# An antibody Fv against an alphaproteobacterial NADAR family protein

The starting design was an antibody Fv of 238 residues, set against a NADAR family protein from Alphaproteobacteria. All structures and mutation effects here were computed, not measured.

Starting design: VH: QVQLVQSGAEVKKPGASVKVSCKASGYIFTTRLIHWVRQAPGQGLEWMGTILPLYDLPNYAQKFQGRVSMTRDTSTSTVYMELSSLRYEDTAVYYCARLDRYPVRRRGSNGLTQSAYWGQGTLVTVSS VL: QSVLTQPASVSGSPGQSITISCTGTSSDFGKNNDVSWYQQHPGKAPKLMIYEFSKRASGVSSRFSGSKSGNTASLTISGLQAEDEADYYCFSSSGGMYAVFGGGTKLTVL

Target: MSGERFTFFWSGPFSQWHKSPFSLDGILYNTAEQYMMHAKALLFGDEEMAARILEAREPRDQKALGRRVRGFDEAWWNAQARDIVYRGNRAKFTTHRDLLSVLLATEGTIIVEASPLDTIWGIGLAADDPDAQDRTKWRGTNWLGEVLTRLRDDLLAEQRSGGIAELEARAARKAAGRGR

Predicted starting complex, target first:
Amino acid sequence: MSGERFTFFWSGPFSQWHKSPFSLDGILYNTAEQYMMHAKALLFGDEEMAARILEAREPRDQKALGRRVRGFDEAWWNAQARDIVYRGNRAKFTTHRDLLSVLLATEGTIIVEASPLDTIWGIGLAADDPDAQDRTKWRGTNWLGEVLTRLRDDLLAEQRSGGIAELEARAARKAAGRGR
Amino acid sequence: QVQLVQSGAEVKKPGASVKVSCKASGYIFTTRLIHWVRQAPGQGLEWMGTILPLYDLPNYAQKFQGRVSMTRDTSTSTVYMELSSLRYEDTAVYYCARLDRYPVRRRGSNGLTQSAYWGQGTLVTVSS
Amino acid sequence: QSVLTQPASVSGSPGQSITISCTGTSSDFGKNNDVSWYQQHPGKAPKLMIYEFSKRASGVSSRFSGSKSGNTASLTISGLQAEDEADYYCFSSSGGMYAVFGGGTKLTVL
């Protein structure tokens, strides 16, 4: 078959809600969702909501707070969101060796969020829906899957140049580097 | 104490480019928008654009589209504004500023307060 | 490109009240935009006086007040004093997406 090959997910390591503590720019996040919602609040200048998002432990609460960000503009958010989500996921997957291994093992596939209810970040279809195998029938844009596929490809290219080991070493030094 | 410290004055010829730096301290650098504002001699304040240092996707005033670039370096807590194809009328003091959109509760205060922090300004002179 | 319209100058005597207007478009005063007022003395960076149309910034005298009516914001200075002589700018902002300054108003205290 000359068609595309897919890695479907709905939960687990690729989910924005997966507990995956990481630091980025001196801030500790417990999920990729927390990073995404914190960045959203900062993009719109809502520092009080940003602080509340960092205090929220559960991804359900982090998402709910993100929906309450003041001054939200959908067009502006949609222009920025994929770069934001890429950055958070890069930190997540390079901080945890087990997650990095799972991500790199998807080589040769398109990563797809098979979320029946999410038509932006997912495809709006469950993984067992026959239409999920035909991207022309998807009901969503798969933005999270696109971001994760791009991140995987970037990290594989860096692995071939020895860059992943150096990135992991740099991340470890940054996490510890306050006391150099 | 929040500080924004800018690079020194510059003299440029028409057609050249200038890159002004703004080093931030006293807060978590990536968490606040930085505005760039200029003021020609004897003239008013003119907004040029913003950057959220969290990532390199700034927003520019339409007048400067195609001539301005705003970037940042998180390792040095520094934002940059570069203006190209300089003209005589680009002679101005260039400010970086943290102009918080919404008030925050300050420690030791019972109320909300909104803060604005300005760099000292950078004079750019365009002359032949 | 939108510019907020202010009078070029206003003047008053010590102890009087003066008002500086700032007029924009409906988009400058839309639900996601807030108007601030900045004071600038010669050679100095601007200082925030009023935010969200009518709220005083920390440490600003109660002689400064702000208001809004339609697409016009107003800064009122009561009990005018010599040190109030400065340039005043309104500023409309939706955060990082859009911002614009007014043309500025020179206040002279006679």

HC and LC mark the antibody's heavy and light chains, each numbered sequentially, and residues without a prefix belong to the target.

The heavy chain made most of the initial contacts. In CDR-H1, HC T30, HC T31 and HC R32 rested on D25, L42 and E47, respectively. CDR-H2 lay across helical residues L42, W76, Q80 and R87, while CDR-H3 reached F44 and loop residues G45, D46 and R70. LC M97 sat against D73 and W76. Like charges came close at two places: HC R72 near R87, and HC D100 near E47.

## 1. HC T31I+L54W

HC T31I+L54W was predicted to impair binding severely, and the mutant could not be placed reliably on the target. HC T31 had rested on L42, and HC L54 had made a backbone hydrogen bond to R87. Either the loss of threonine's hydroxyl or the bulk of tryptophan may have upset this fit. The starting design remained the running best.

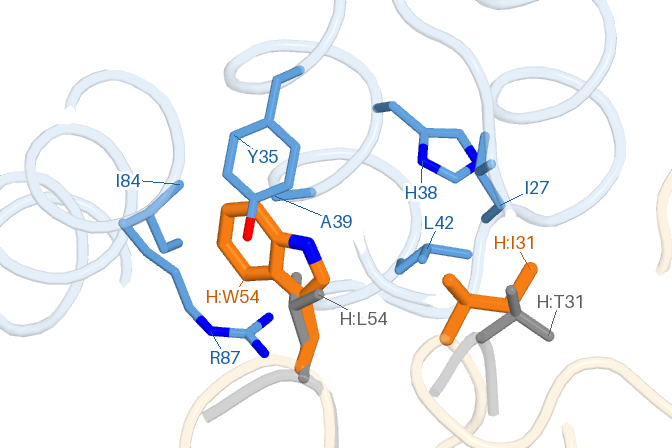
HC T31I+L54W laid onto the earlier pose near I27, L42 and R87, with old side chains gray, new ones orange and target residues blue. The close-ups each come from a single predicted structure, whose polar contacts are dashed; the text follows the consensus of the predictions, so the two can differ.

## 2. HC L54W+V104R

With HC L54W+V104R applied, binding was predicted to go down sharply, again with no dependable pose. HC V104, in CDR-H3, had only grazed E47 and E48, acidic residues that might have welcomed an arginine. The tryptophan shared with the previous mutant was the natural suspect, although it was never tried alone. The pair was dropped.

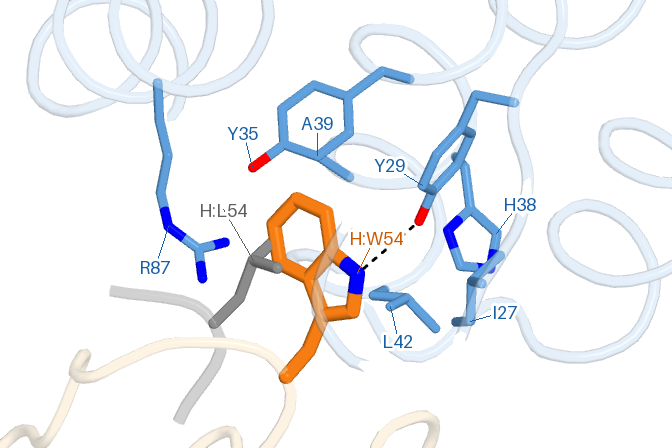
HC L54W beside target residues I27, Y35, L42 and R87.

## 3. HC N110Y

Where HC N110Y was made, predicted affinity fell steeply and the placement became uncertain. HC N110 had no persistent contact with the target, so lost contacts could not explain this. A large aromatic ring may have altered the shape of the long CDR-H3 loop. Asparagine was retained.

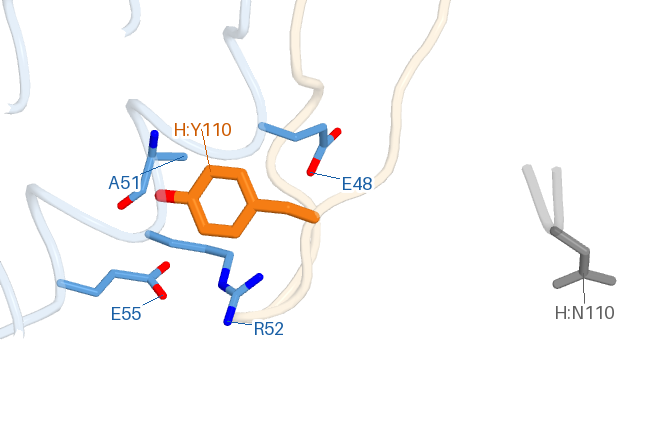
HC N110Y laid onto the earlier pose near E48, A51, R52 and E55.

## 4. HC P58T

The predicted effect of HC P58T on binding was favorable. The CDR-H2 proline had made no lasting contact, and threonine only brushed W76. Elsewhere, HC R72 no longer sat close to the like-charged R87, and LC M97 lost contact with D73. Removing proline's backbone constraint may have let the antibody settle with less repulsion. This mutant became the running best.

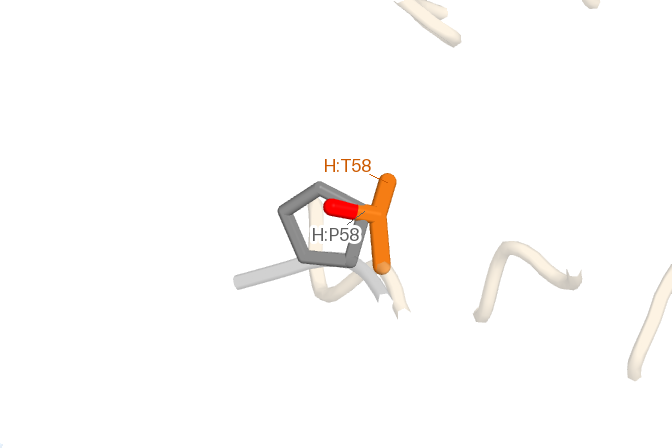
HC P58T, with no target residue near enough to be drawn.

## 5. HC L112R + LC N32A

HC L112R + LC N32A was predicted to improve binding. In CDR-H3, a leucine with no regular target contact became an arginine that formed a salt bridge with E48. HC V104 also settled against E48, and HC R105 gained a backbone hydrogen bond to it. In CDR-L1, the alanine gave up the contact LC N32 had made with G71. Charge pairing was a plausible source of the gain, but neither mutation was isolated. Both were carried forward.

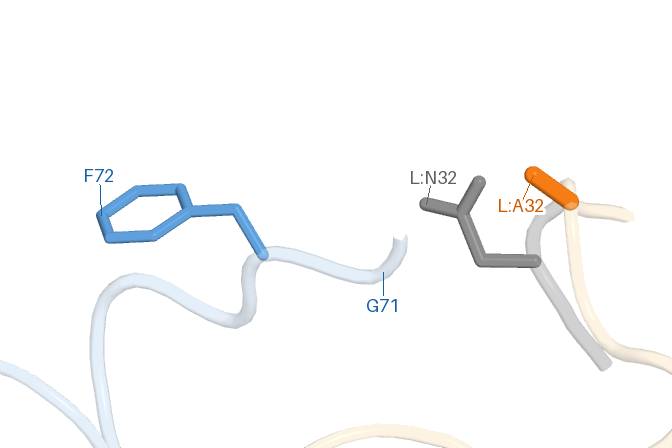
LC N32A beside target residues G71 and F72.

## 6. HC P103D

With HC P103D in the binder, binding was expected to go down a long way. The CDR-H3 proline had only skimmed E48, and aspartate skimmed both E48 and R70. Its neighbors suffered more: HC Y102 lost its G45 contact and its hydrogen bond to the G71 backbone, and HC V104 came off E48. The mutation may have both loosened the loop and brought an unwelcome negative charge to an acidic patch. It was not kept.

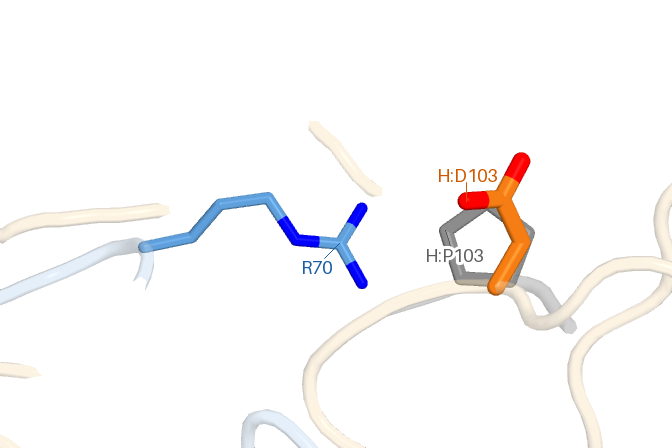
HC P103D beside target residue R70.

## 7. HC P103A

Where HC P103A was made, modelled affinity slipped, though less than with aspartate. Alanine kept the same faint contact with E48, so contacts did not explain the loss. Together, the two substitutions suggested that proline's rigid ring held CDR-H3 in a useful shape, with aspartate's charge adding a further penalty. Proline stayed.

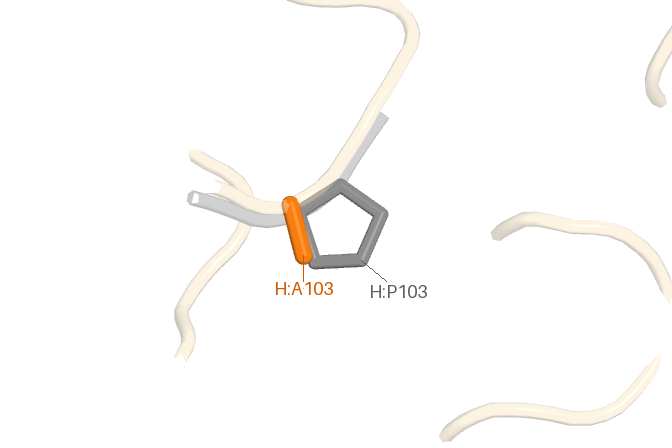
HC P103A, with no target residue within drawing distance.

## 8. HC R32S

The computed effect of HC R32S on binding was detrimental. In the running best, this CDR-H1 arginine lay against E47 and formed a salt bridge with it, whereas serine offered only a hydrogen bond. HC R98 picked up a salt bridge to E47, and HC Y102 made backbone hydrogen bonds with E47 and E48. However, HC Y102 lost its hold on G45 and G71, and HC V104 left E48. The new bonds apparently did not make up for the original arrangement, and arginine was retained.

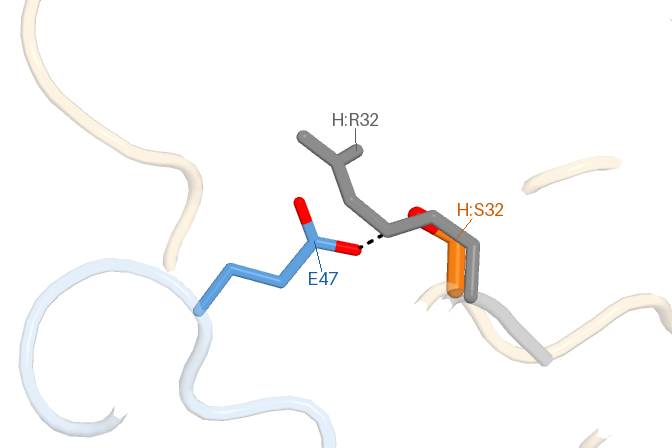
HC R32S beside target residue E47.

## 9. HC Y55F + LC S93F

HC Y55F + LC S93F was expected to strengthen binding. The CDR-H2 tyrosine had lain against Y35, A39 and R87, and phenylalanine kept the latter two contacts. LC position 93, in CDR-L3, had no stable target contact with either side chain. HC L57 gained contact with W76, while HC R101, HC Y102 and HC R105 lost interactions with F44, G45 and E48, respectively.

Removing a hydroxyl may have suited the largely nonpolar surface around A39, or the light-chain phenylalanine may have supported the loops indirectly. Their contributions could not be separated, and both entered the running best.

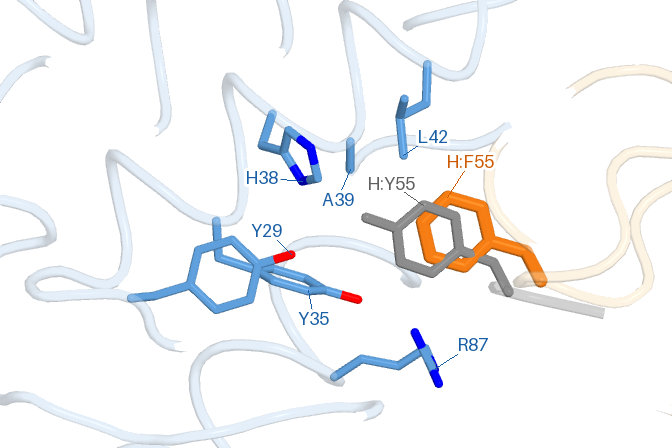
HC Y55F among target residues Y35, A39, L42 and R87.

## 10. LC G96N

With LC G96N applied, binding was predicted to stay flat. The CDR-L3 glycine had brushed D73 and W76, and asparagine sat more firmly against W76. HC R101 gained hydrogen bonds to the F44 and G71 backbones, and HC Y102 regained G45. These extra contacts brought no clear benefit, so the running best was unchanged.

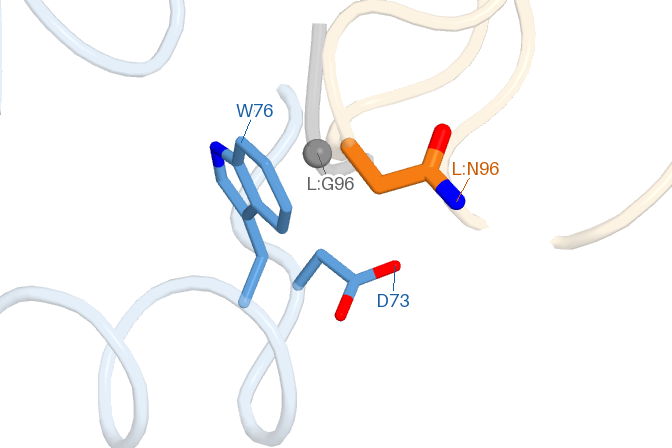
LC G96N beside target residues D73 and W76.

## 11. HC L54I

Where HC L54I was made, predicted affinity climbed. By this stage the CDR-H2 leucine rested on D25, and isoleucine kept that contact while also reaching L42. HC R101 recovered its hydrogen bond to the F44 backbone. Isoleucine is the same size as leucine but branches nearer the backbone, which may have fitted it to L42 without the bulk of tryptophan. The mutation joined the running best.

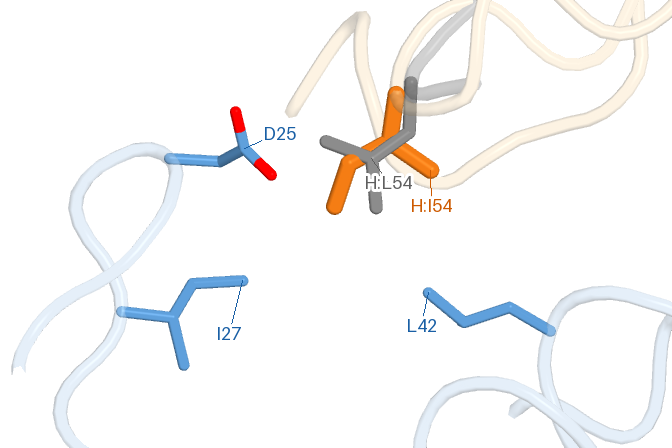
HC L54I beside target residues D25, I27 and L42.

## 12. HC D100A

The modelled effect of HC D100A on binding was neutral. This CDR-H3 aspartate had started near E47 but no longer made a consistent contact, so there may have been little repulsion left to relieve. Alanine lightly touched E47. Salt bridges appeared from HC R98 to E47 and from LC E52 to R70, while HC L57 lost W76. The mutation was not adopted.

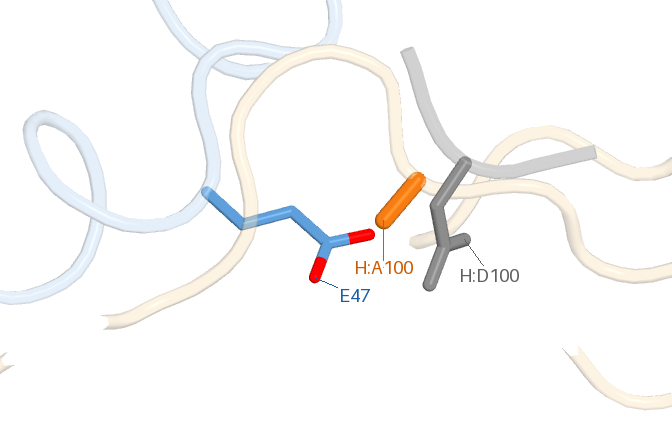
HC D100A beside target residue E47.

## 13. LC G95R

LC G95R made little difference to predicted binding. The CDR-L3 glycine had grazed F44, G71 and D73. Arginine leaned against D73 without forming a salt bridge, and HC R101 lost its hydrogen bond to the F44 backbone. The gain and loss may have cancelled, and glycine stayed.

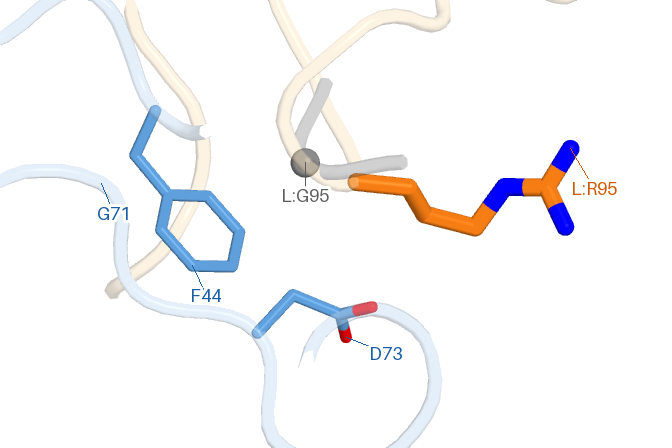
LC G95R near target residues F44, G71 and D73.

## 14. HC Y102R

With HC Y102R applied, binding was expected to go down. The CDR-H3 tyrosine had lain against D46 and R70 and hydrogen-bonded to the G71 backbone. Arginine kept the first two contacts and added a salt bridge with D46 and a backbone hydrogen bond with E48. However, it lost the G71 bond and placed a positive charge beside R70. HC D100 also moved against the like-charged E47, HC R101 gained contact with G45, and HC L57 lost W76. A neutral ring seemed better suited to a site flanked by both charges, so tyrosine was kept.

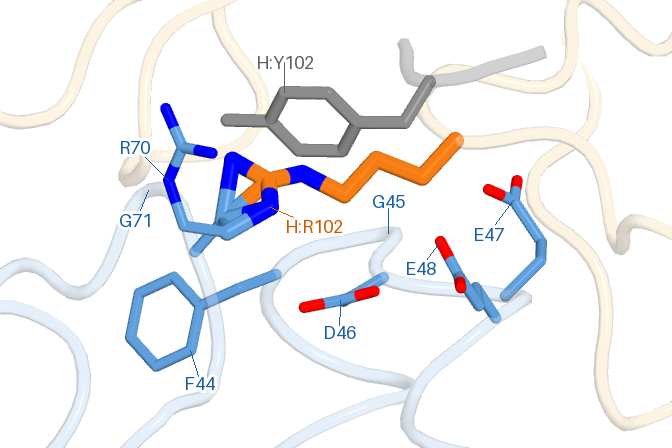
HC Y102R among target residues D46, E48, R70 and G71.

## The best design and what the target favors

The best design carried HC L54I+Y55F+P58T+L112R and LC N32A+S93F. Its interface was modelled with confidence, and it was predicted to bind far better than the starting design.

Final design: VH: QVQLVQSGAEVKKPGASVKVSCKASGYIFTTRLIHWVRQAPGQGLEWMGTILPIFDLTNYAQKFQGRVSMTRDTSTSTVYMELSSLRYEDTAVYYCARLDRYPVRRRGSNGRTQSAYWGQGTLVTVSS VL: QSVLTQPASVSGSPGQSITISCTGTSSDFGKANDVSWYQQHPGKAPKLMIYEFSKRASGVSSRFSGSKSGNTASLTISGLQAEDEADYYCFSFSGGMYAVFGGGTKLTVL

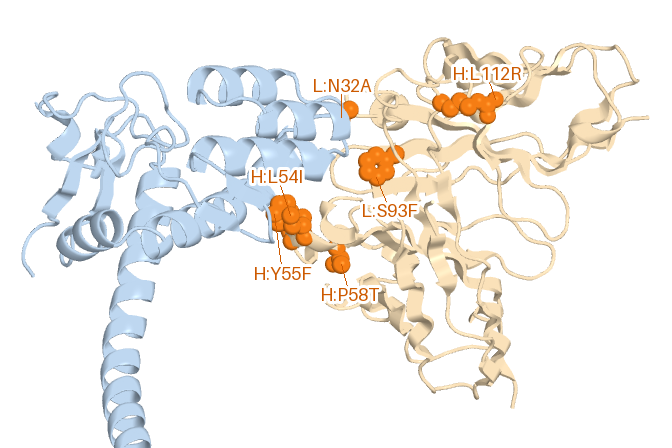
The whole final complex, with the target pale blue, the antibody pale orange and side chains that differ from the start as orange spheres.

The predictions favored nonpolar side chains along CDR-H2: HC L52 on L43, a compact, branched HC I54 on D25 and L42, and an aromatic HC F55 on A39 and R87. HC T31 also covered L42, while HC L57, HC N59 and LC M97 gathered around W76. Behind these contacts, threonine was preferred to proline at HC 58.

On the polar side, the predictions favored arginine at HC 32 to pair with E47, and a neutral aromatic, HC Y102, across D46 and R70. HC R101 bonded to the F44 and G71 backbones, HC V104 rested on E47, and HC P103 appeared to shape that loop. HC R112 arrived in a pair predicted to help, but its salt bridge to E48 was not among the final contacts.

The predictions argued against replacing HC P103, especially with an acid, shortening HC R32, putting a positive charge at HC 102 or placing tyrosine at HC 110. Tryptophan at HC 54 was suspect, though seen only in pairs. Extra contacts from LC 95 or LC 96 brought no predicted gain, and new salt bridges were no guarantee of one.